Q: The target is the Type I restriction modification DNA specificity domain-containing protein from a Sphingobacteriaceae bacterium, and the binder is a nanobody.
Target sequence: MLKNKIKTHKIGNKYNQPHFFILNRGRNSGKPSPDWYSNSFVFLADSDDECWHYYYLCQALWQGKYFHQLLIGSVIEFIRIDEFAMALHHANITISQNRADYEEMVGYFKQLDEHQAKLNKQIKLIHQVRQSMVYKMLHK
Starting binder sequence: QVQLVESGGGLVQPGGRLRLSCAASGFTFSKSGLQWYRQSPGTERELVAAIRAADGSTDYGDSVKGRFTISRDNAKTTVYLEMNSLKPEDTATYYCSADANMRMYWGRGTQVTVSS

Predicted structure:
């Protein structure tokens, strides 16, 4: 169980263990980060390898919008620590039993990131073309 | 090996100003959150200021808001603390810290004394 490894973080808290932070307020709740958030949980690992393992698992789940099903609240959305801890725990069991499939999924996530970057570049280019055309029209 | 070296401390009169610097090495500075802490004798270290790596957002301890400014220079791998309107209550050893490689690292500290 991960209950004992995940705590509420207050900015200014100091940690001696390997750790990462998880945003716990807003639409992006569940997003992991190596540096702090003012509204976050902290994952306290027993080793560097454990820390990186859970960091990347949490990142994959967040990229897949998995934590959206745990969001509660009507004005400012948030995730409860116990529900986050349970979801991460169960996900770890599943990937441990299906390691090859998990690694394949991560590989596809890299390809999707590259494709998304390409699409974002195309959107940016469209905006630049429109801006240039207006400028050229108005400075004839 | 991670190293954090603070400098710029000293004696200053109330209402004065100081700029602290922390030179960093041994980790990917641009990917690390940076903080300043301070400690007076007989107290626990308290957060003064923090700056995130991802978006450069900052946060400050309540007693220094509006007076202190944290900044970072990734090219020089240095984090700064600009301290204005200094008060005797600001007297402390100031420590630089970094979140690197999923761990928290500390410098040795630099003394700031605010006294008339």
């Amino acid at each position: 169980m991960l209950k004992n490894k995940i705590k509420t973080h207050k900015i200014g808290n100091k940690y001696n263990q390997p750790h990462f932070f998880i945003l716990n307020r807003g639409r992006n709740s569940g997003k992991p980060s190596p540096d702090w958030y003012s509204n976050s949980f902290v994952f306290l690992a027993d080793s560097d390898d454990e820390c990186w393992h859970y960091y990347y698992l949490c990142q994959a789940l967040w990229q897949g919008k998995y934590f959206h099903q745990l969001l509660i609240g009507s004005v400012i959305e948030f995730i409860r620590i116990d529900e986050f801890a349970m979801a991460l725990h169960h996900a770890n069991i599943t990937i441990s039993q299906n390691r090859a499939d998990y690694e394949e999924m991560v590989g596809y996530f890299k390809q999707l990131d590259e494709h998304q970057a390409k699409l974002n570049k195309q959107i940016k280019l469209i905006h630049q073309v429109r801006q240039s055309m207006v400028y050229k029209m108005l400075h004839k | 090996q991670v190293q954090l070296v603070e400098s710029g401390g000293g004696l200053v009169q109330p209402g004065g100003r100081l700029r602290l610097s922390c030179a960093a090495s041994g980790f990917t500075f641009s990917k690390s959150g940076l903080q300043w802490y301070r400690q007076s004798p007989g107290t626990e270290r308290e957060l003064v200021a923090a700056i995130r790596a991802a978006d450069g957002s900052t946060d400050y301890g309540d007693s220094v808001k509006g007076r202190f400014t944290i900044s970072r220079d990734n090219a020089k791998t240095t984090v700064y603390l600009e301290m204005n309107s200094l008060k005797p209550e600001d007297t402390a050893t100031y420590y630089c810290s970094a979140d690197a490689n999923m761990r928290m690292y500390w410098g040795r500290g630099t003394q700031v004394t605010v006294s008339s």
Residues are numbered sequentially along each chain. Every structure and effect discussed here is what a structure prediction model expects, not a measurement, and real binding may differ. The first mutant is A54N + M104T. In the starting design, binder Ala54 in CDR2 only grazes target Asp35, while Met104 in CDR3 packs against target Lys14. What happens?

A: Predicted affinity falls, so the starting design remains the incumbent. Asn54 still makes only marginal contact, now with Asp35 and Tyr37, and Thr104 stays against Lys14. Nearby, binder Gln35, Ser97 and Asp99 gain polar contacts with Lys14, but the Arg45 backbone loses its hydrogen bond to that lysine, and Arg52 no longer packs on Asp35. These mixed changes don't clearly explain the drop.

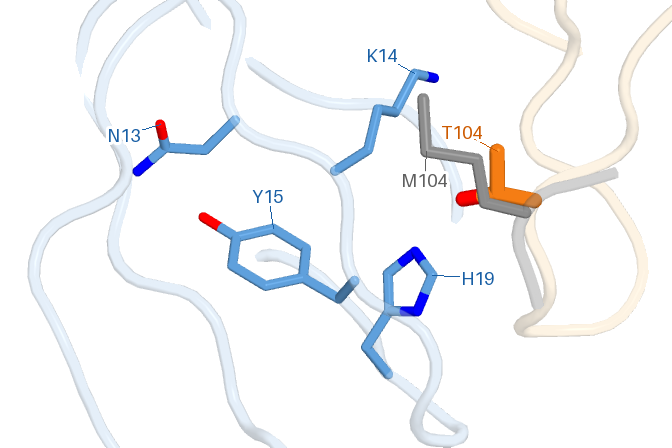
Binder substitution M104T beside target residues Asn13, Lys14, Tyr15 and His19, with the old side chain in gray, the new one in orange and the target in blue. Dashes in these pictures mark polar contacts in a single prediction; the text follows the consensus of the predictions, so the two can differ.

Q: Next is R52N + S57Q, both in CDR2. Arg52 forms a salt bridge with target Asp35, hydrogen-bonds to Ser33 and the backbone of Trp36, and packs along Asp35, Trp36 and Tyr37. Ser57 lightly touches Trp36. Can the shorter Asn52 cope?

A: The mutant is predicted to be on a par with the incumbent, which is kept. Asn52 retains the hydrogen bond to the Trp36 backbone and the packing on Trp36, but loses the salt bridge. Gln57 gains a hydrogen bond to target Ser38, which may offset part of that loss.

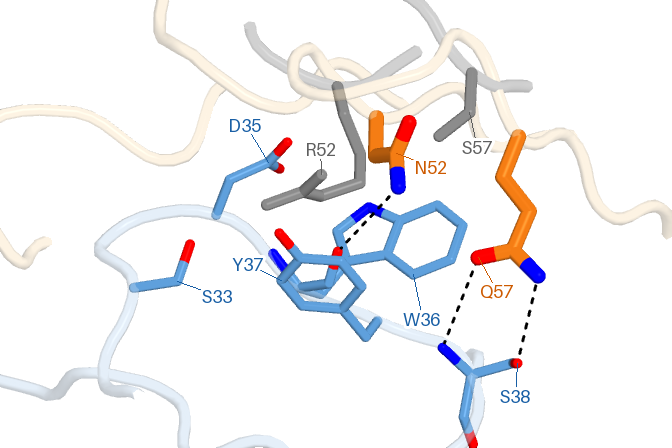
Binder substitutions R52N and S57Q near target residues Ser33, Asp35, Trp36, Tyr37 and Ser38.

Q: What about G33E + S57T? Gly33, in CDR1, sits lightly against target Asp35; Ser57 has its slight contact with Trp36.

A: The modelled interface deteriorates badly, to the point that neither new residue can be placed with confidence. The incumbent stands. A likely problem is Glu33, which brings bulk and a negative charge towards the negatively charged Asp35, though the pairing leaves S57T's share unknown.

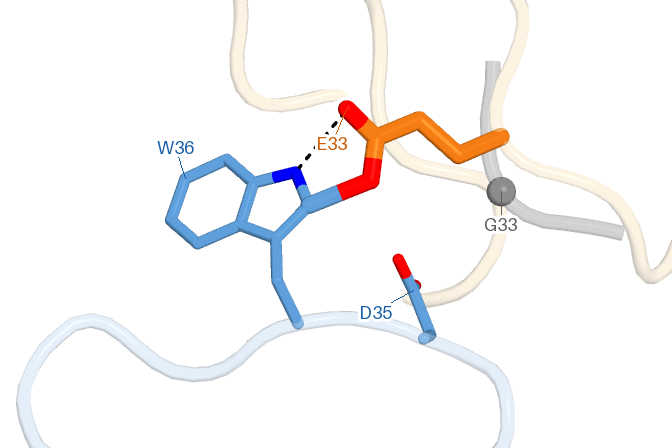
Binder substitution G33E near target residues Asp35 and Trp36.

Q: Now R52Q + M104Q. Arg52 has the salt bridge and hydrogen bonds already described, and Met104 packs on Lys14. Does a pair of glutamines serve as well?

A: Predicted affinity drops, and the incumbent is unchanged. Gln52 keeps its hydrogen bond to the Trp36 backbone and its packing there, but an uncharged side chain cannot pair with Asp35. Gln104 finds a new hydrogen bond to the backbone of target Tyr15. Losing the charge pair may outweigh that gain, although the two substitutions are not separated.

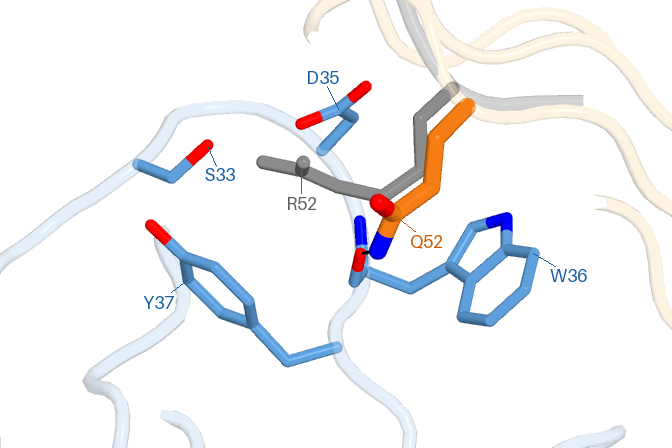
Binder substitution R52Q near target residues Ser33, Asp35, Trp36 and Tyr37.

Q: A50W + R103W puts in two large aromatics. Ala50, in CDR2, packs on target Trp36. Arg103, in CDR3, packs on Pro18 and forms a salt bridge with Asp48.

A: This one is a steep predicted loss, and the incumbent remains. Neither tryptophan settles into a steady contact, the whole pose shifts, and the framework residues Tyr37 and Leu47 lose contacts with Gly12 and Ile11. Two bulky side chains probably don't fit where a small one and a charged one sat.

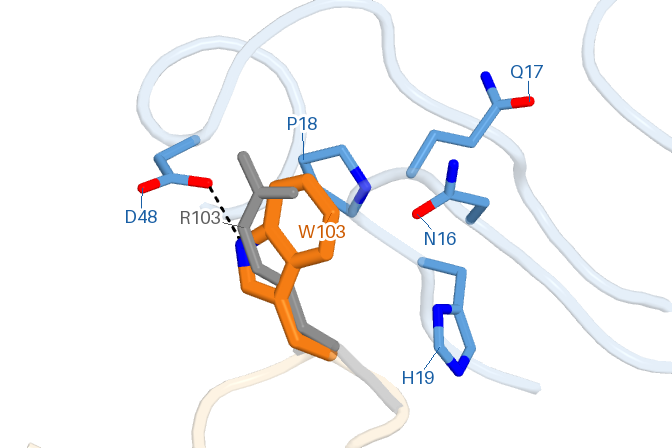
Binder substitution R103W near target residues Asn16, Gln17, Pro18, His19 and Asp48.

Q: I51T + S57D stays within CDR2. Both Ile51 and Ser57 make only slight contact with target Trp36. Does changing them matter?

A: Hardly: predicted affinity is essentially level, and the incumbent is retained. Thr51 and Asp57 touch Trp36 as lightly as their predecessors did, which suggests that neither position carries much of the interface.

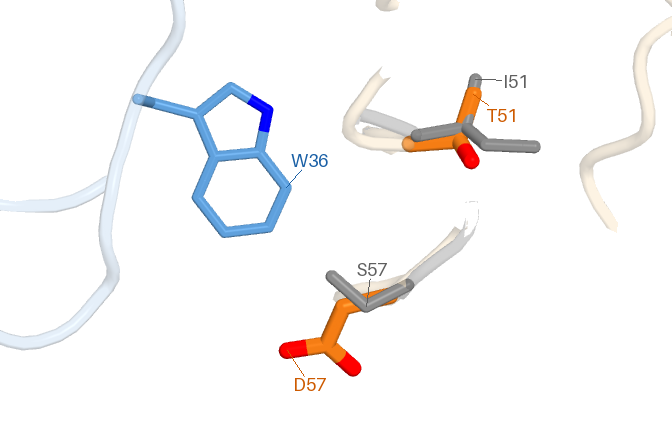
Binder substitutions I51T and S57D near target residue Trp36.

Q: Then R52K + A54P. Lysine preserves the positive charge of Arg52, which bridges to Asp35 and hydrogen-bonds to Ser33 and the Trp36 backbone. Ala54 still just brushes Asp35.

A: Even so, the modelled interface gets worse, and the incumbent holds its place. Lys52 packs on Trp36 and hydrogen-bonds to Ser38, but the salt bridge with Asp35 is gone. Pro54 touches Asp35 no more than alanine did. Lysine has fewer hydrogen-bonding groups than arginine, which may be why it replaces only part of the network.

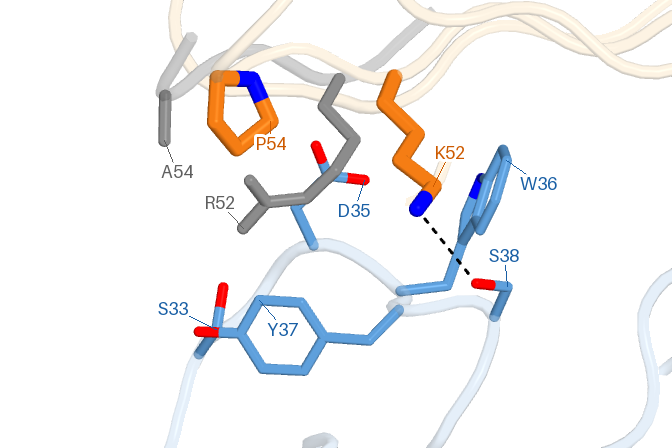
Binder substitutions R52K and A54P near target residues Ser33, Asp35, Trp36, Tyr37 and Ser38.

Q: How does A53N + D59E do? The backbone of Ala53 hydrogen-bonds to target Asp35, and Asp59 lightly contacts Ile11, Trp36 and Ser38.

A: There is no real change in predicted affinity, so the incumbent carries on. Asn53 keeps the backbone hydrogen bond, which does not depend on the side chain, and adds packing on Asp35. Glu59, longer by one carbon, packs on Ile11 and Trp36. The extra contact brings no visible benefit.

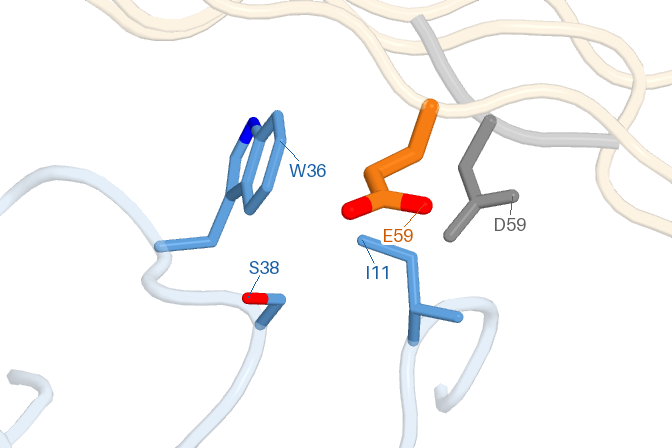
Binder substitution D59E near target residues Ile11, Trp36 and Ser38.

Q: M102F + R103Y moves to CDR3. Met102 packs among His19, Phe20, Pro34, Cys51, Trp52 and Tyr55, and its backbone hydrogen-bonds to His19. Arg103 has Pro18 and the salt bridge to Asp48.

A: Predicted affinity declines, leaving the incumbent in front. Phe102 reproduces every contact of the methionine. Tyr103 packs on Gln17, Pro18 and Asp48 and hydrogen-bonds to Asp48, but it carries no positive charge, and losing the salt bridge is a plausible cost. Arg52 also stops packing on Asp35.

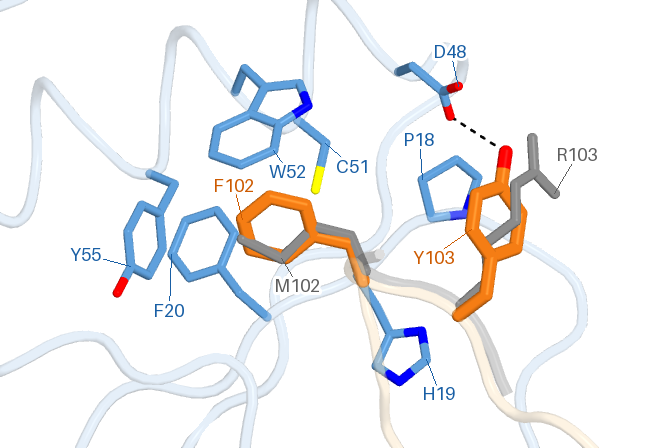
Binder substitutions M102F and R103Y near target residues Pro18, His19, Phe20, Asp48, Cys51, Trp52 and Tyr55.

Q: Consider D99L + M102L, again in CDR3. Asp99 sits lightly by target His19, Pro34 and Trp36; Met102 has the broad contacts just listed.

A: Here predicted affinity rises, and the mutant becomes the incumbent, carrying Leu99 and Leu102 forward. Leu99 packs on Phe21 and Trp36, where a nonpolar side chain should suit better than a charged one. Leu102 keeps a backbone hydrogen bond with His19 and packing on Pro34, Cys51 and Trp52, along with Tyr55, though it gives up packing on His19 and Phe20. The gain belongs to the pair, as neither was tried alone.

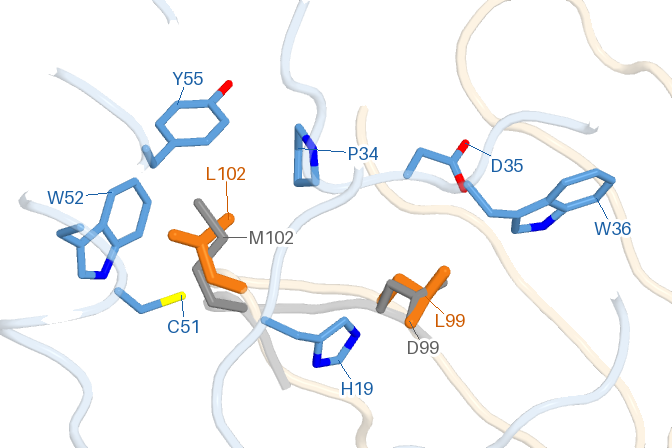
Binder substitutions D99L and M102L near target residues His19, Pro34, Asp35, Trp36, Cys51, Trp52 and Tyr55.

Q: On that background comes N101Y + M104Q. Asn101 slightly touches target Trp52, and Met104 packs on Lys14. Gln104 has appeared before, alongside R52Q.

A: The modelled interface improves again, so Tyr101 and Gln104 join the incumbent. Gln104 forms a hydrogen bond to the Tyr15 backbone, as it did in the earlier mutant, while Tyr101 still makes only slight contact with Trp52. The new polar contact may help, but the credit can't be divided.

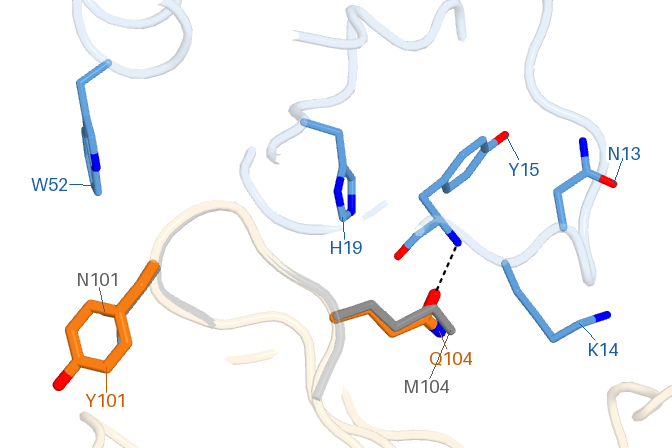
Binder substitutions N101Y and M104Q near target residues Asn13, Lys14, Tyr15, His19 and Trp52.

Q: D59E + L99I looks conservative. Asp59 now packs on Ile11, and Leu99 on Trp36.

A: Yet predicted affinity falls sharply, and the incumbent is kept. Glu59 packs on both Ile11 and Trp36, whereas Ile99 packs on Phe21 instead of Trp36. Since D59E was neutral in an earlier pairing, the different shape of isoleucine is the likelier trouble, though the background has changed since then.

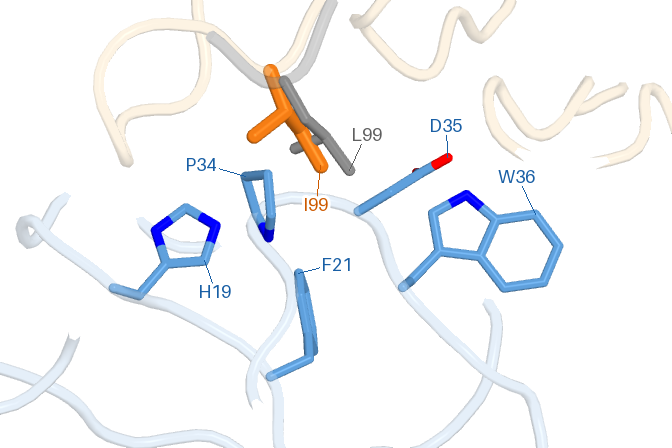
Binder substitution L99I near target residues His19, Phe21, Pro34, Asp35 and Trp36.

Q: Next, Y101T + L102N. Tyr101 is slightly in touch with Trp52; Leu102 packs on Pro34, Cys51, Trp52 and Tyr55 and shares a backbone hydrogen bond with His19.

A: The prediction collapses: neither new residue has a reliable position, and the incumbent stays. Asn102 puts a polar side chain where a nonpolar one had packed among largely nonpolar and aromatic neighbours, a probable reason for the loss.

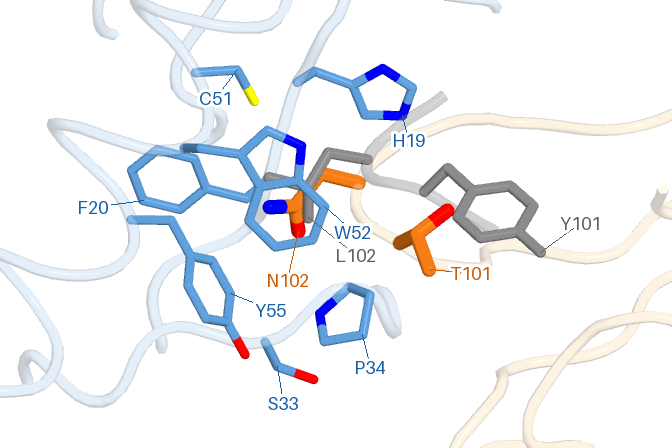
Binder substitutions Y101T and L102N near target residues His19, Phe20, Ser33, Pro34, Cys51, Trp52 and Tyr55.

Q: R52K + R103K keeps both charges. Arg52 now hydrogen-bonds to the Trp36 backbone and Ser38; Arg103 hydrogen-bonds to the Asn16 backbone, packs on Pro18 and bridges to Asp48.

A: Predicted affinity still falls, so both arginines remain in the incumbent. Lys103 preserves the salt bridge and the Pro18 packing but not the hydrogen bond to Asn16, and Lys52 merely packs on Trp36. Charge alone seems insufficient; arginine's additional hydrogen-bonding capacity probably counts.

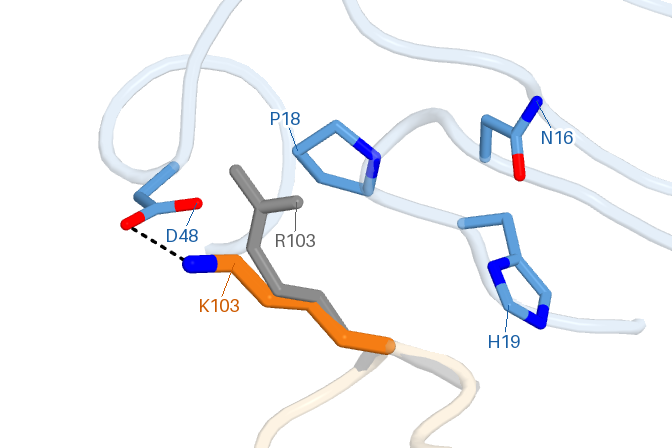
Binder substitution R103K near target residues Asn16, Pro18, His19 and Asp48.

Q: What of Q35M + L99V? Gln35, in CDR1, and Leu99 both pack on target Trp36.

A: It is weaker by prediction, and the incumbent is untouched. Met35 still packs on Trp36, but Val99 makes only slight contact with Pro34. The smaller valine probably fills the space less well.

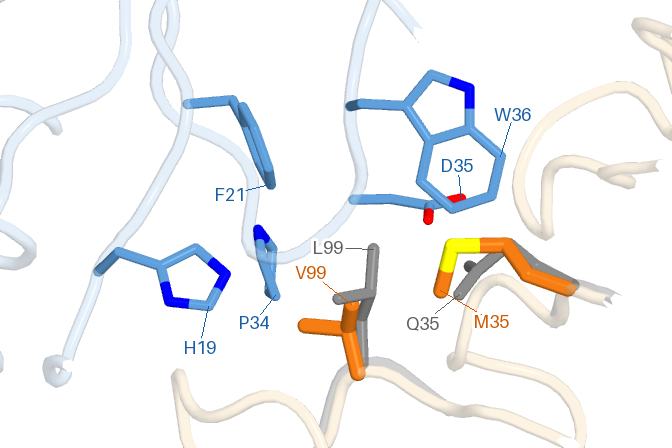
Binder substitutions Q35M and L99V near target residues His19, Phe21, Pro34, Asp35 and Trp36.

Q: L99A + L102I alters both leucines: Leu99 on Trp36, and Leu102 on Pro34, Cys51, Trp52 and Tyr55.

A: The modelled interface deteriorates severely, and the incumbent survives. Ala99 is left with slight contacts to Pro34 and Asp35. Ile102 holds the backbone hydrogen bond and packs on Pro18, His19, Asp48, Cys51 and Trp52, and Tyr101 now packs on Trp52. Meanwhile, Tyr37, Arg45 and Leu47 lose contacts around Gly12 and Lys14. The small alanine likely leaves Trp36 poorly covered.

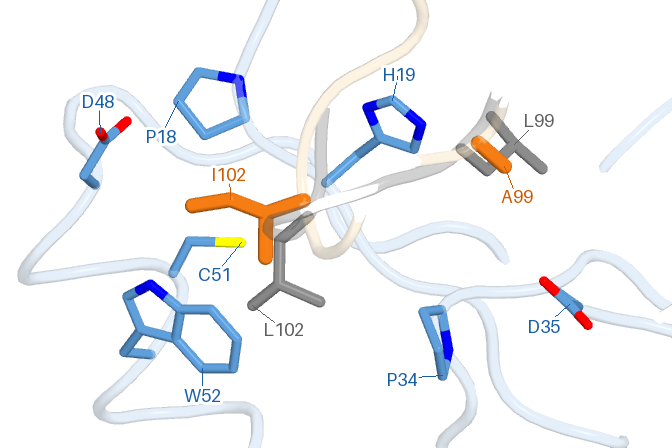
Binder substitutions L99A and L102I near target residues Pro18, His19, Pro34, Asp35, Asp48, Cys51 and Trp52.

Q: And L102I + Q104R? Leu102 has the contacts just given, and Gln104 hydrogen-bonds to the Tyr15 backbone.

A: Another large predicted loss, with no dependable placement for either residue; the incumbent is retained. Arg104 may be repelled by nearby Lys14, which is also positive, but Ile102 could be equally responsible.

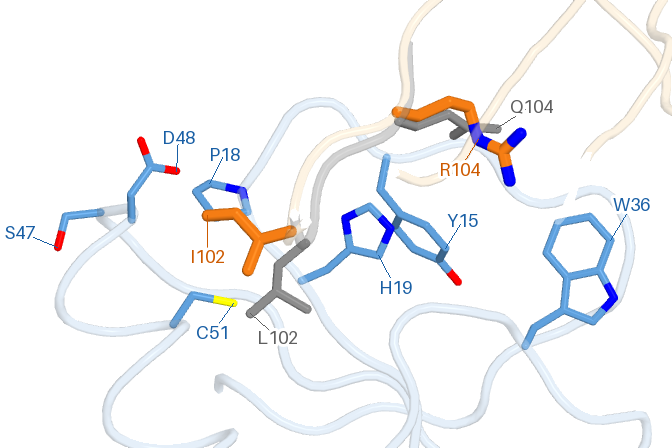
Binder substitutions L102I and Q104R, laid onto the earlier design's pose, near target residues Tyr15, Pro18, His19, Trp36, Ser47, Asp48 and Cys51.

Q: Which design is the overall best?

A: The incumbent carrying D99L + N101Y + M102L + M104Q, all in CDR3, is predicted to bind better than the starting design.
Best design sequence: QVQLVESGGGLVQPGGRLRLSCAASGFTFSKSGLQWYRQSPGTERELVAAIRAADGSTDYGDSVKGRFTISRDNAKTTVYLEMNSLKPEDTATYYCSALAYLRQYWGRGTQVTVSS

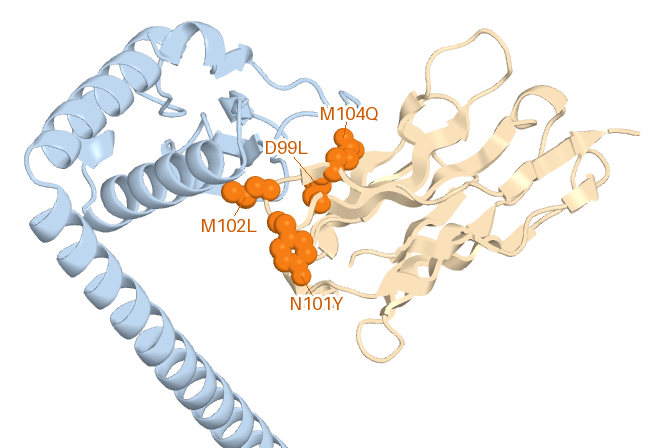
The whole complex, with the target in pale blue, the binder in pale orange and the side chains that differ from the start as orange spheres.

Q: What, then, does this target want from a binder?

A: The predictions favor a nonpolar CDR3 centre. At 102, leucine or methionine suits the surface formed by Pro34, Cys51, Trp52 and Tyr55; asparagine and isoleucine appear only in sharply weaker mutants. At 99, leucine facing Trp36 is favored, while isoleucine, valine and alanine all occur in losing pairs.

Around it, polar contacts matter. Arginine at 103 meets Asp48, Pro18 and the Asn16 backbone, and lysine, tyrosine and tryptophan all accompany losses. Arginine at 52 is the safer choice near Trp36 and Ser38, although asparagine held level beside S57Q. Glutamine at 104 can reach the Tyr15 backbone, but it features in both a weaker and a stronger mutant, so its own value is uncertain.

Avoid adding bulk at 50 or a bulky acid at 33, near Asp35. Positions 51 and 57 appear more forgiving, and 53 can offer its backbone to Asp35 with either alanine or asparagine. Because every mutant paired two substitutions, these remain leanings rather than rules.